Target, the transcriptional regulator MraZ from a Saprospiraceae bacterium: MQLLYGEYECSVDDKGRLKLPSALLRNVGGNPPYKFFVNRGFEKCLMLYPEKVWEKIVDKVNGLNSFVTEERNFIRYFFRGLRDVATDSAERILLPKPLLEFAGIQKEVVLFGYMDRVEIWDKAAYYEWADEVPAHFAAMSDRLLGNKTISGNSAEM

Starting design, a 93-residue minibinder: MYENLSEEEKKALEEFQKKIAKVLFKAVEELKENKFSKEELDELLKEFYEELAQVQYEFRKKNKHLKNIFFFIAADELAKDAIREFNKLIRKQ

A model of the two together, with the target as the first chain:
Amino acid sequence: MQLLYGEYECSVDDKGRLKLPSALLRNVGGNPPYKFFVNRGFEKCLMLYPEKVWEKIVDKVNGLNSFVTEERNFIRYFFRGLRDVATDSAERILLPKPLLEFAGIQKEVVLFGYMDRVEIWDKAAYYEWADEVPAHFAAMSDRLLGNKTISGNSAEM
Amino acid sequence: MYENLSEEEKKALEEFQKKIAKVLFKAVEELKENKFSKEELDELLKEFYEELAQVQYEFRKKNKHLKNIFFFIAADELAKDAIREFNKLIRKQ
Repeated sequence: MQLLYGEYECSVDDKGRLKLPSALLRNVGGNPPYKFFVNRGFEKCLMLYPEKVWEKIVDKVNGLNSFVTEERNFIRYFFRGLRDVATDSAERILLPKPLLEFAGIQKEVVLFGYMDRVEIWDKAAYYEWADEVPAHFAAMSDRLLGNKTISGNSAEM
Repeated sequence: MYENLSEEEKKALEEFQKKIAKVLFKAVEELKENKFSKEELDELLKEFYEELAQVQYEFRKKNKHLKNIFFFIAADELAKDAIREFNKLIRKQ
């Protein structure tokens, strides 16, 4: 499996089906049907894990201590609404309505590939998120580049 | 603010942040110093992703003994910030 970095503009049909780009599926690799797990992202988006990646993620999550409140809450969030999905013959996956509602997805989406997984965003929300001035970058730029920032917002930190 | 991070974890994140910043700064300087065709911009973006991925893989390998998932989530946020910034600059070309 190759790295999944990239942005792909797609759409969800009126039944909740999303056609995955063939370039993305080539990077996922293997043979159809392509299998994934989908759940809520950490932002208002969905996270799509190739099946082979999912097993490694679950191992890390299962290593959390459910007696620690923050870790227990993360575990509950991580598994709530989880679904396994597979591509049909037209390379489409069916996204459950509760997940679409969570992410505010109506029709147009952006697939944001990141390492070995993909985020599925409502298109407008994606570009609002993507075009924000990154707080971590501004602070990082100040520390590393001597107080100049692209945005000029570091003085307020 | 990641209040559930140890001092070891915070120090590792600062080192990671510096490495990510160097990858981003190198790519931004290349973008500023040249005029690129659409195909050359795609290649520059691919190189950026590959360099970023290498830093991320080395970070995860070095810190695989750490069990705090919030530490790794914070690292992903730093990497995504760099990706957002570079993608924004590419779109403005």

The site combines the target's Y5 loop, strands bearing E7, F112, Y114 and E119, and helical patches around F74, W129 and F137. All three binder helices touch it, helix 3 most extensively. Every structure and binding effect here is a model prediction, not an experimental finding.

What does K80F+R84A do to the starting design? In binder helix 3, K80 forms a salt bridge with target E119, while R84 pairs with E132 and hydrogen-bonds to the W129 backbone.

Result: A large predicted loss, with no reliable docking arrangement. Removing both charged anchors probably explains it, though their shares are unknown.

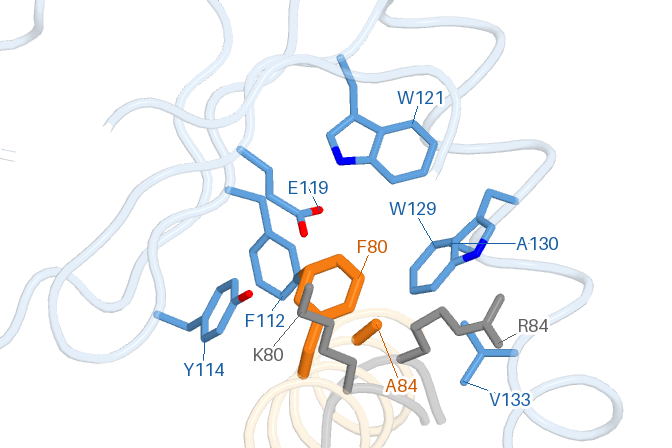
K80F+R84A near target Y114, E119 and W129, with old side chains gray, new ones orange and target residues blue. Only one of the repeated predictions is pictured each time, with dashes for its possible hydrogen bonds; only those that persist from model to model count as bonds in the text.

What about D76E+R84H, which alters that arginine along with an aspartate hydrogen-bonded to target Y114?

Result: This mutant is a poorer predicted binder. E76 pairs with target R117, but H84 only packs, giving up arginine's hydrogen bond and salt bridge, which may cost more.

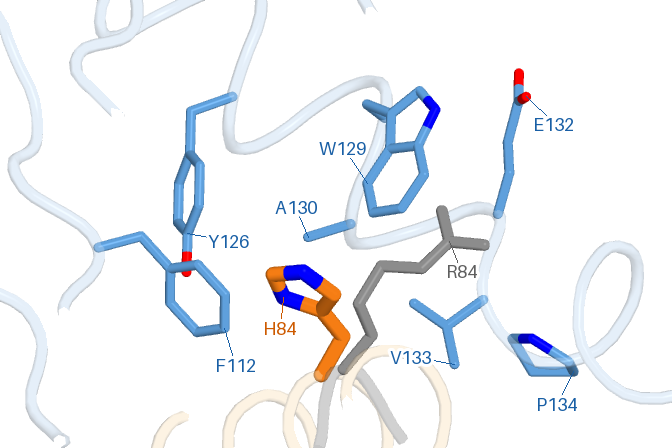
R84H among target F112, Y126, W129 and E132.

How does K80R fare, replacing the lysine that lies against target F112 and Y114 and pairs with E119?

Result: It is computed to be favorable and becomes the running best. R80 pairs with both E43 and E119 and packs against Y114 and W129; its broad guanidinium group likely suits this acidic, aromatic pocket. The binder also shifts, bringing its D42 and L45 onto target Y5.

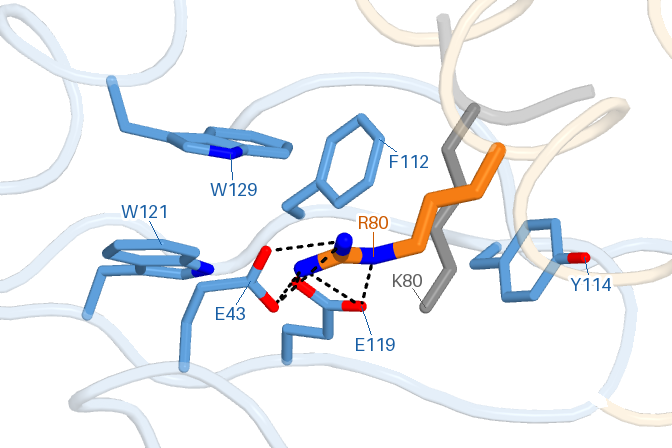
K80R with target E43, Y114, E119 and W129.

Further along helix 3, N87 rests against target E7. What happens with N87H?

Result: The mutant is expected to be a much weaker binder. H87 hydrogen-bonds to E7 and reaches F112, but binder D42 and Y49 lose contacts. The ring may be too bulky here.

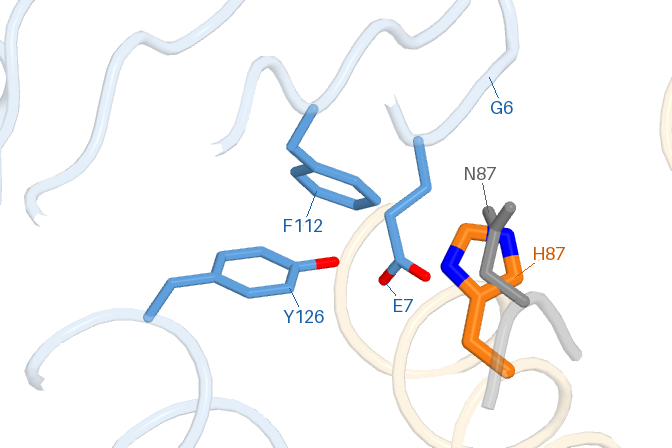
N87H beside target E7, F112 and Y126.

What does R80Y+K88Y do, replacing the arginine between target E43 and E119 and a lysine touching D131?

Result: Predicted binding is about level, and the running best stays. Y80 hydrogen-bonds to E119 and packs among aromatic rings, while Y88 touches D131 and P134. These contacts may offset the lost salt bridges.

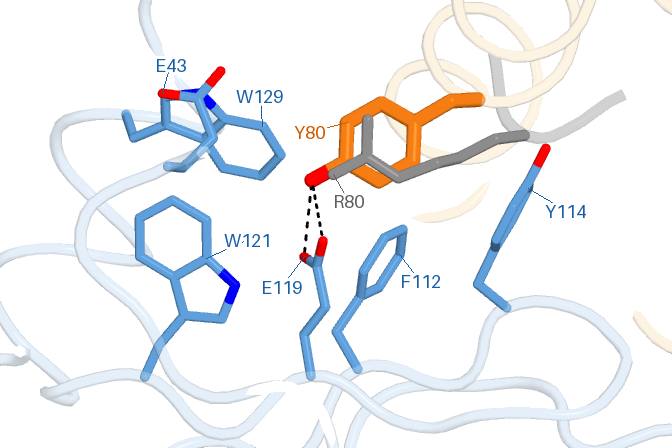
R80Y with target E43, F112, Y114, E119 and W129.

How does N87G fare, removing the side chain that touches target E7?

Result: It is computed to be strongly unfavorable. G87 has no lasting contact, and the binder shifts, pulling its D42 and L45 off target Y5. Glycine may both leave a gap and loosen the helix.

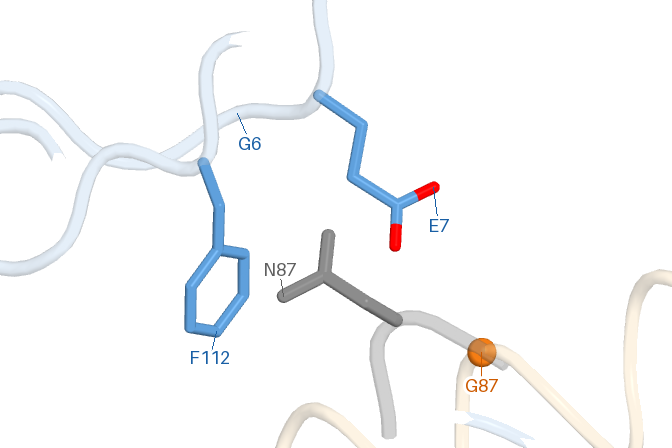
N87G near target G6, E7 and F112.

K46 in binder helix 2 lies against target Y5, while L89 in helix 3 has no regular target contact. What follows from K46E+L89R?

Result: The predicted loss is large. Neither new residue engages the target, and the binder shifts. Lost Y5 packing or a disturbed binder fold could be responsible.

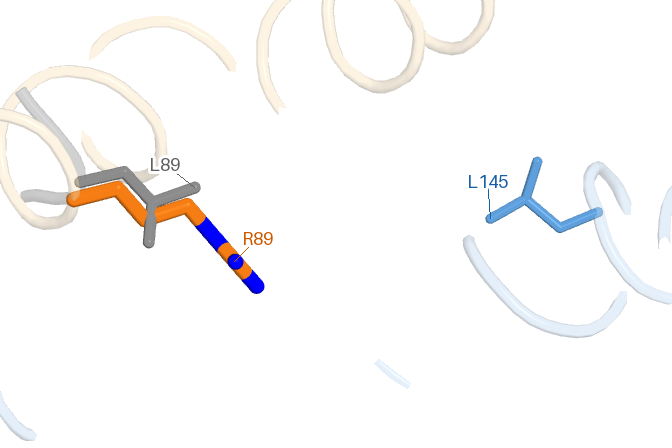
L89R with target L145.

What about A82G, at a helix 3 position with no persistent target contact?

Result: This is a far poorer predicted binder. G82 also makes no contact, yet binder D42 and L45 leave target Y5. Local contacts do not explain this; glycine may destabilize the helix.

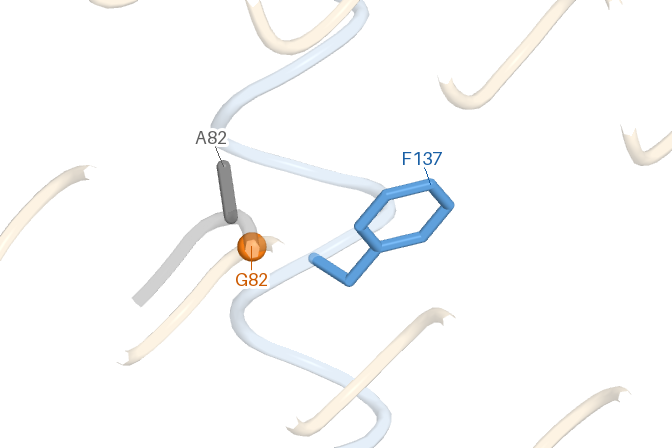
A82G near target F137.

Binder L52 touches target M115, and binder I73 touches target F42 and F74. What does L52F+I73V do?

Result: The pair is computed to be unfavorable. V73 keeps both partners, but F52 leaves M115 and the binder shifts. The larger ring may fit badly, though neither substitution is tested alone.

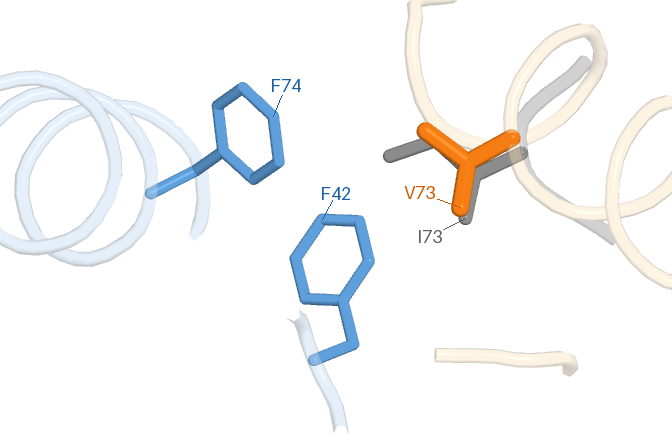
I73V against target F42 and F74.

In helix 2, Y49 packs against target Y5, G113 and M115 and hydrogen-bonds to the backbone of G6 and G113. How does Y49F fare?

Result: Binding is expected to be much weaker. F49 retains only Y5, and binder D42 and K46 lose that residue. The missing hydroxyl probably anchors this helix to the target backbone.

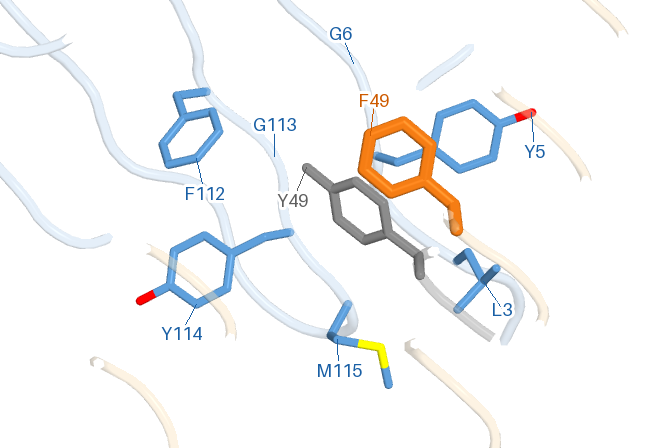
Y49F beside target Y5, G6, G113 and M115.

What happens with Q17Y+K67T? Q17 in helix 1 hydrogen-bonds to the backbone of target H136, while K67 sits in a binder loop without lasting target contact.

Result: A predicted gain makes this the running best, carrying K80R along. Y17 keeps the hydrogen bond and adds packing against H136, F137 and M140. T67 stays unengaged, so the tyrosine is the likelier contributor, though it is not isolated.

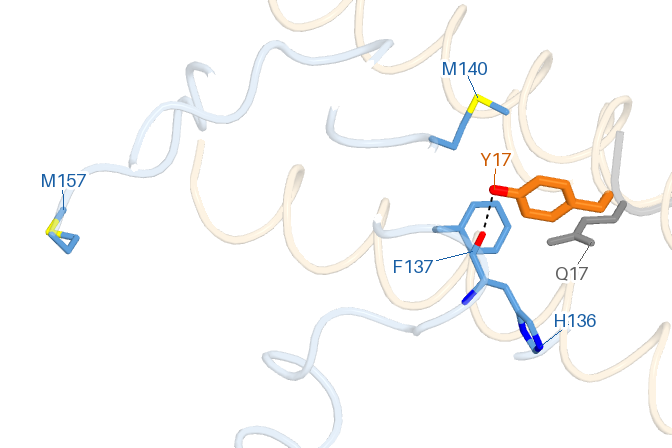
Q17Y against target H136, F137 and M140.

Nearby, binder L78 touches target H136, and binder D81 touches P134 and F137. What does L78I+D81L do?

Result: Predicted binding hardly changes, so the pair is not kept. L81 packs against F137 and M140, while I78 only grazes the target. The binder shifts and its L24 and A82 lose F137, suggesting an even trade.

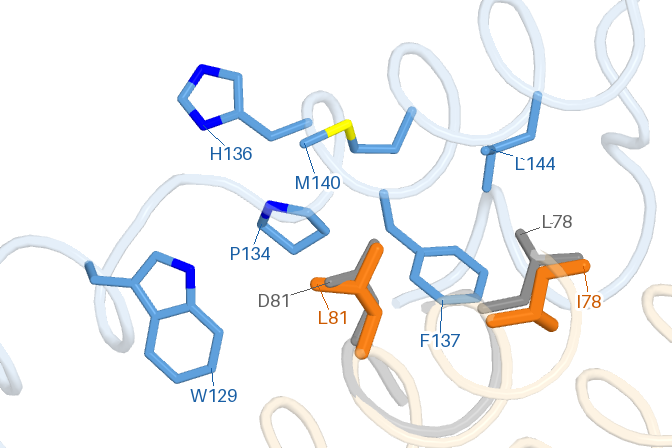
L78I+D81L near target H136, F137, M140 and L144.

What about F72D+R84I, replacing a phenylalanine that brushes target K60 and the arginine bonded to the W129 backbone?

Result: The mutant is a poorer predicted binder. D72 finds no partner, and I84 packs against F112, W129, A130 and V133 but cannot hydrogen-bond. Losing that bond may matter, as may burying less of a nonpolar side chain at 72.

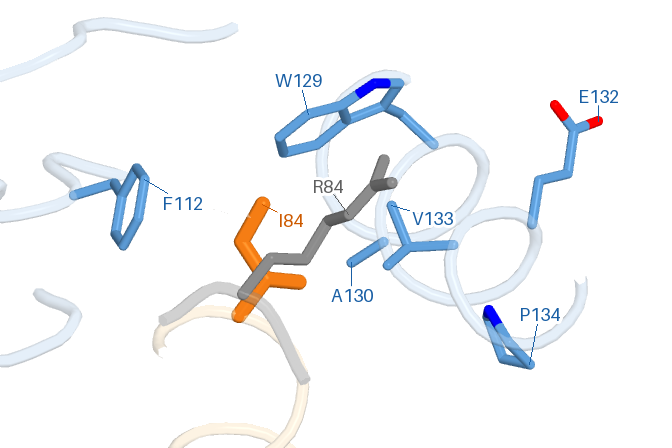
R84I among target F112, W129, A130 and V133.

Binder D76 makes a backbone hydrogen bond with target Y114, and binder L78 rests on H136. How does D76K+L78V fare?

Result: It brings a predicted loss. K76 keeps the bond but puts positive charge near target R117, and V78 merely skims F137. Repulsion and reduced packing could each contribute.

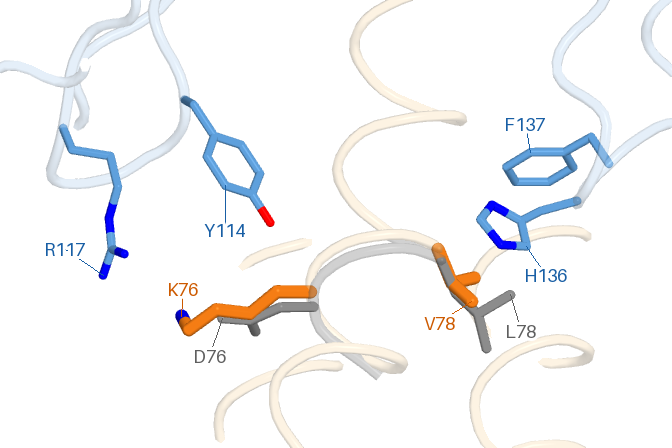
D76K+L78V with target Y114, R117, H136 and F137.

What does D81L do alone, replacing the aspartate against target P134 and F137?

Result: The computed effect is roughly neutral, and the running best stays. L81 meets H136, F137 and M140, but binder L24 and F25 lose their contacts. Nonpolar packing seems to be redistributed.

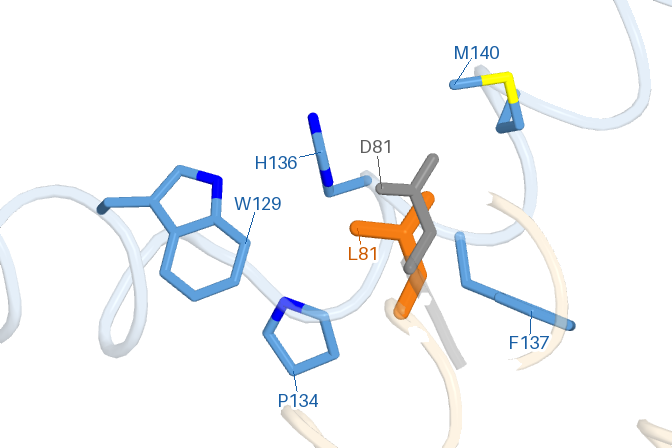
D81L near target P134, H136, F137 and M140.

What happens when N87Q lengthens the amide side chain beside target E7?

Result: It is computed to be highly unfavorable. Q87 adds F112 packing and a hydrogen bond to Y126, yet binder D42 and L45 lose target Y5. Since histidine and glycine also fare badly, asparagine's size and shape may be what seats the binder.

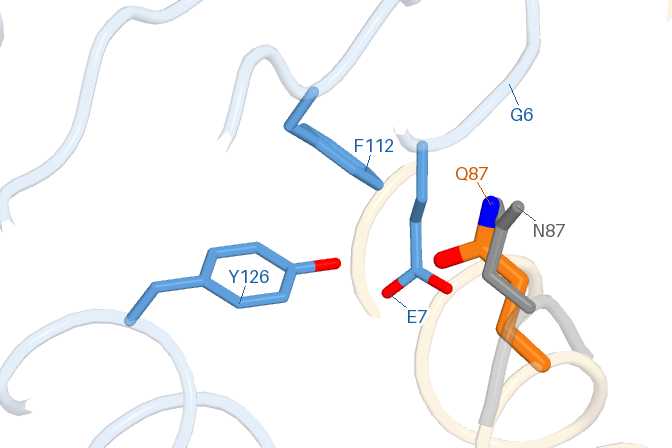
N87Q beside target E7, F112 and Y126.

The overall best is Q17Y+K67T+K80R, a far better predicted binder than the start, with a confidently modelled interface: MYENLSEEEKKALEEFYKKIAKVLFKAVEELKENKFSKEELDELLKEFYEELAQVQYEFRKKNKHLTNIFFFIAADELARDAIREFNKLIRKQ

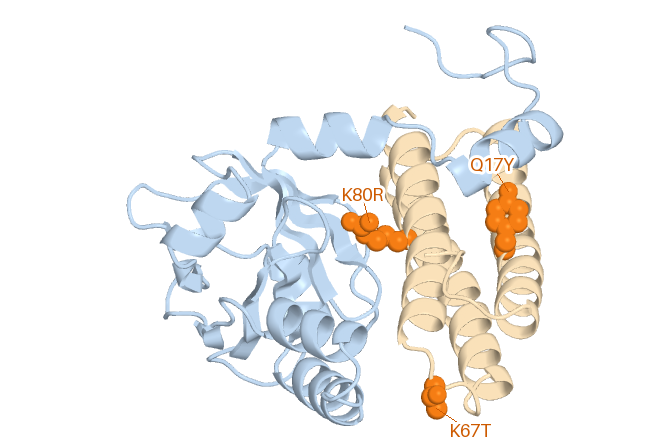
The final complex, with the target pale blue, the binder pale orange and side chains that differ from the start as orange spheres.

Against this target, the predictions favor arginine at binder position 80, reaching target E43 and E119; tyrosine there holds level when paired with K88Y. They favor tyrosine at 49, whose hydroxyl appears to grip the target backbone, and asparagine at 87 beside target E7. Tyrosine at 17, introduced with K67T, covers the target's H136, F137 and M140 patch. Arginine at 84 looks worth keeping for its bond to the W129 backbone, although it is only ever replaced in pairs.

The predictions argue against glycine at 82 or 87, larger residues at 87, and probably positive charge at 76 near target R117. Leucine at 81 offers no computed advantage. A new local contact is best judged across the whole interface, since many predicted losses coincide with helix 2 losing part of its hold on target Y5.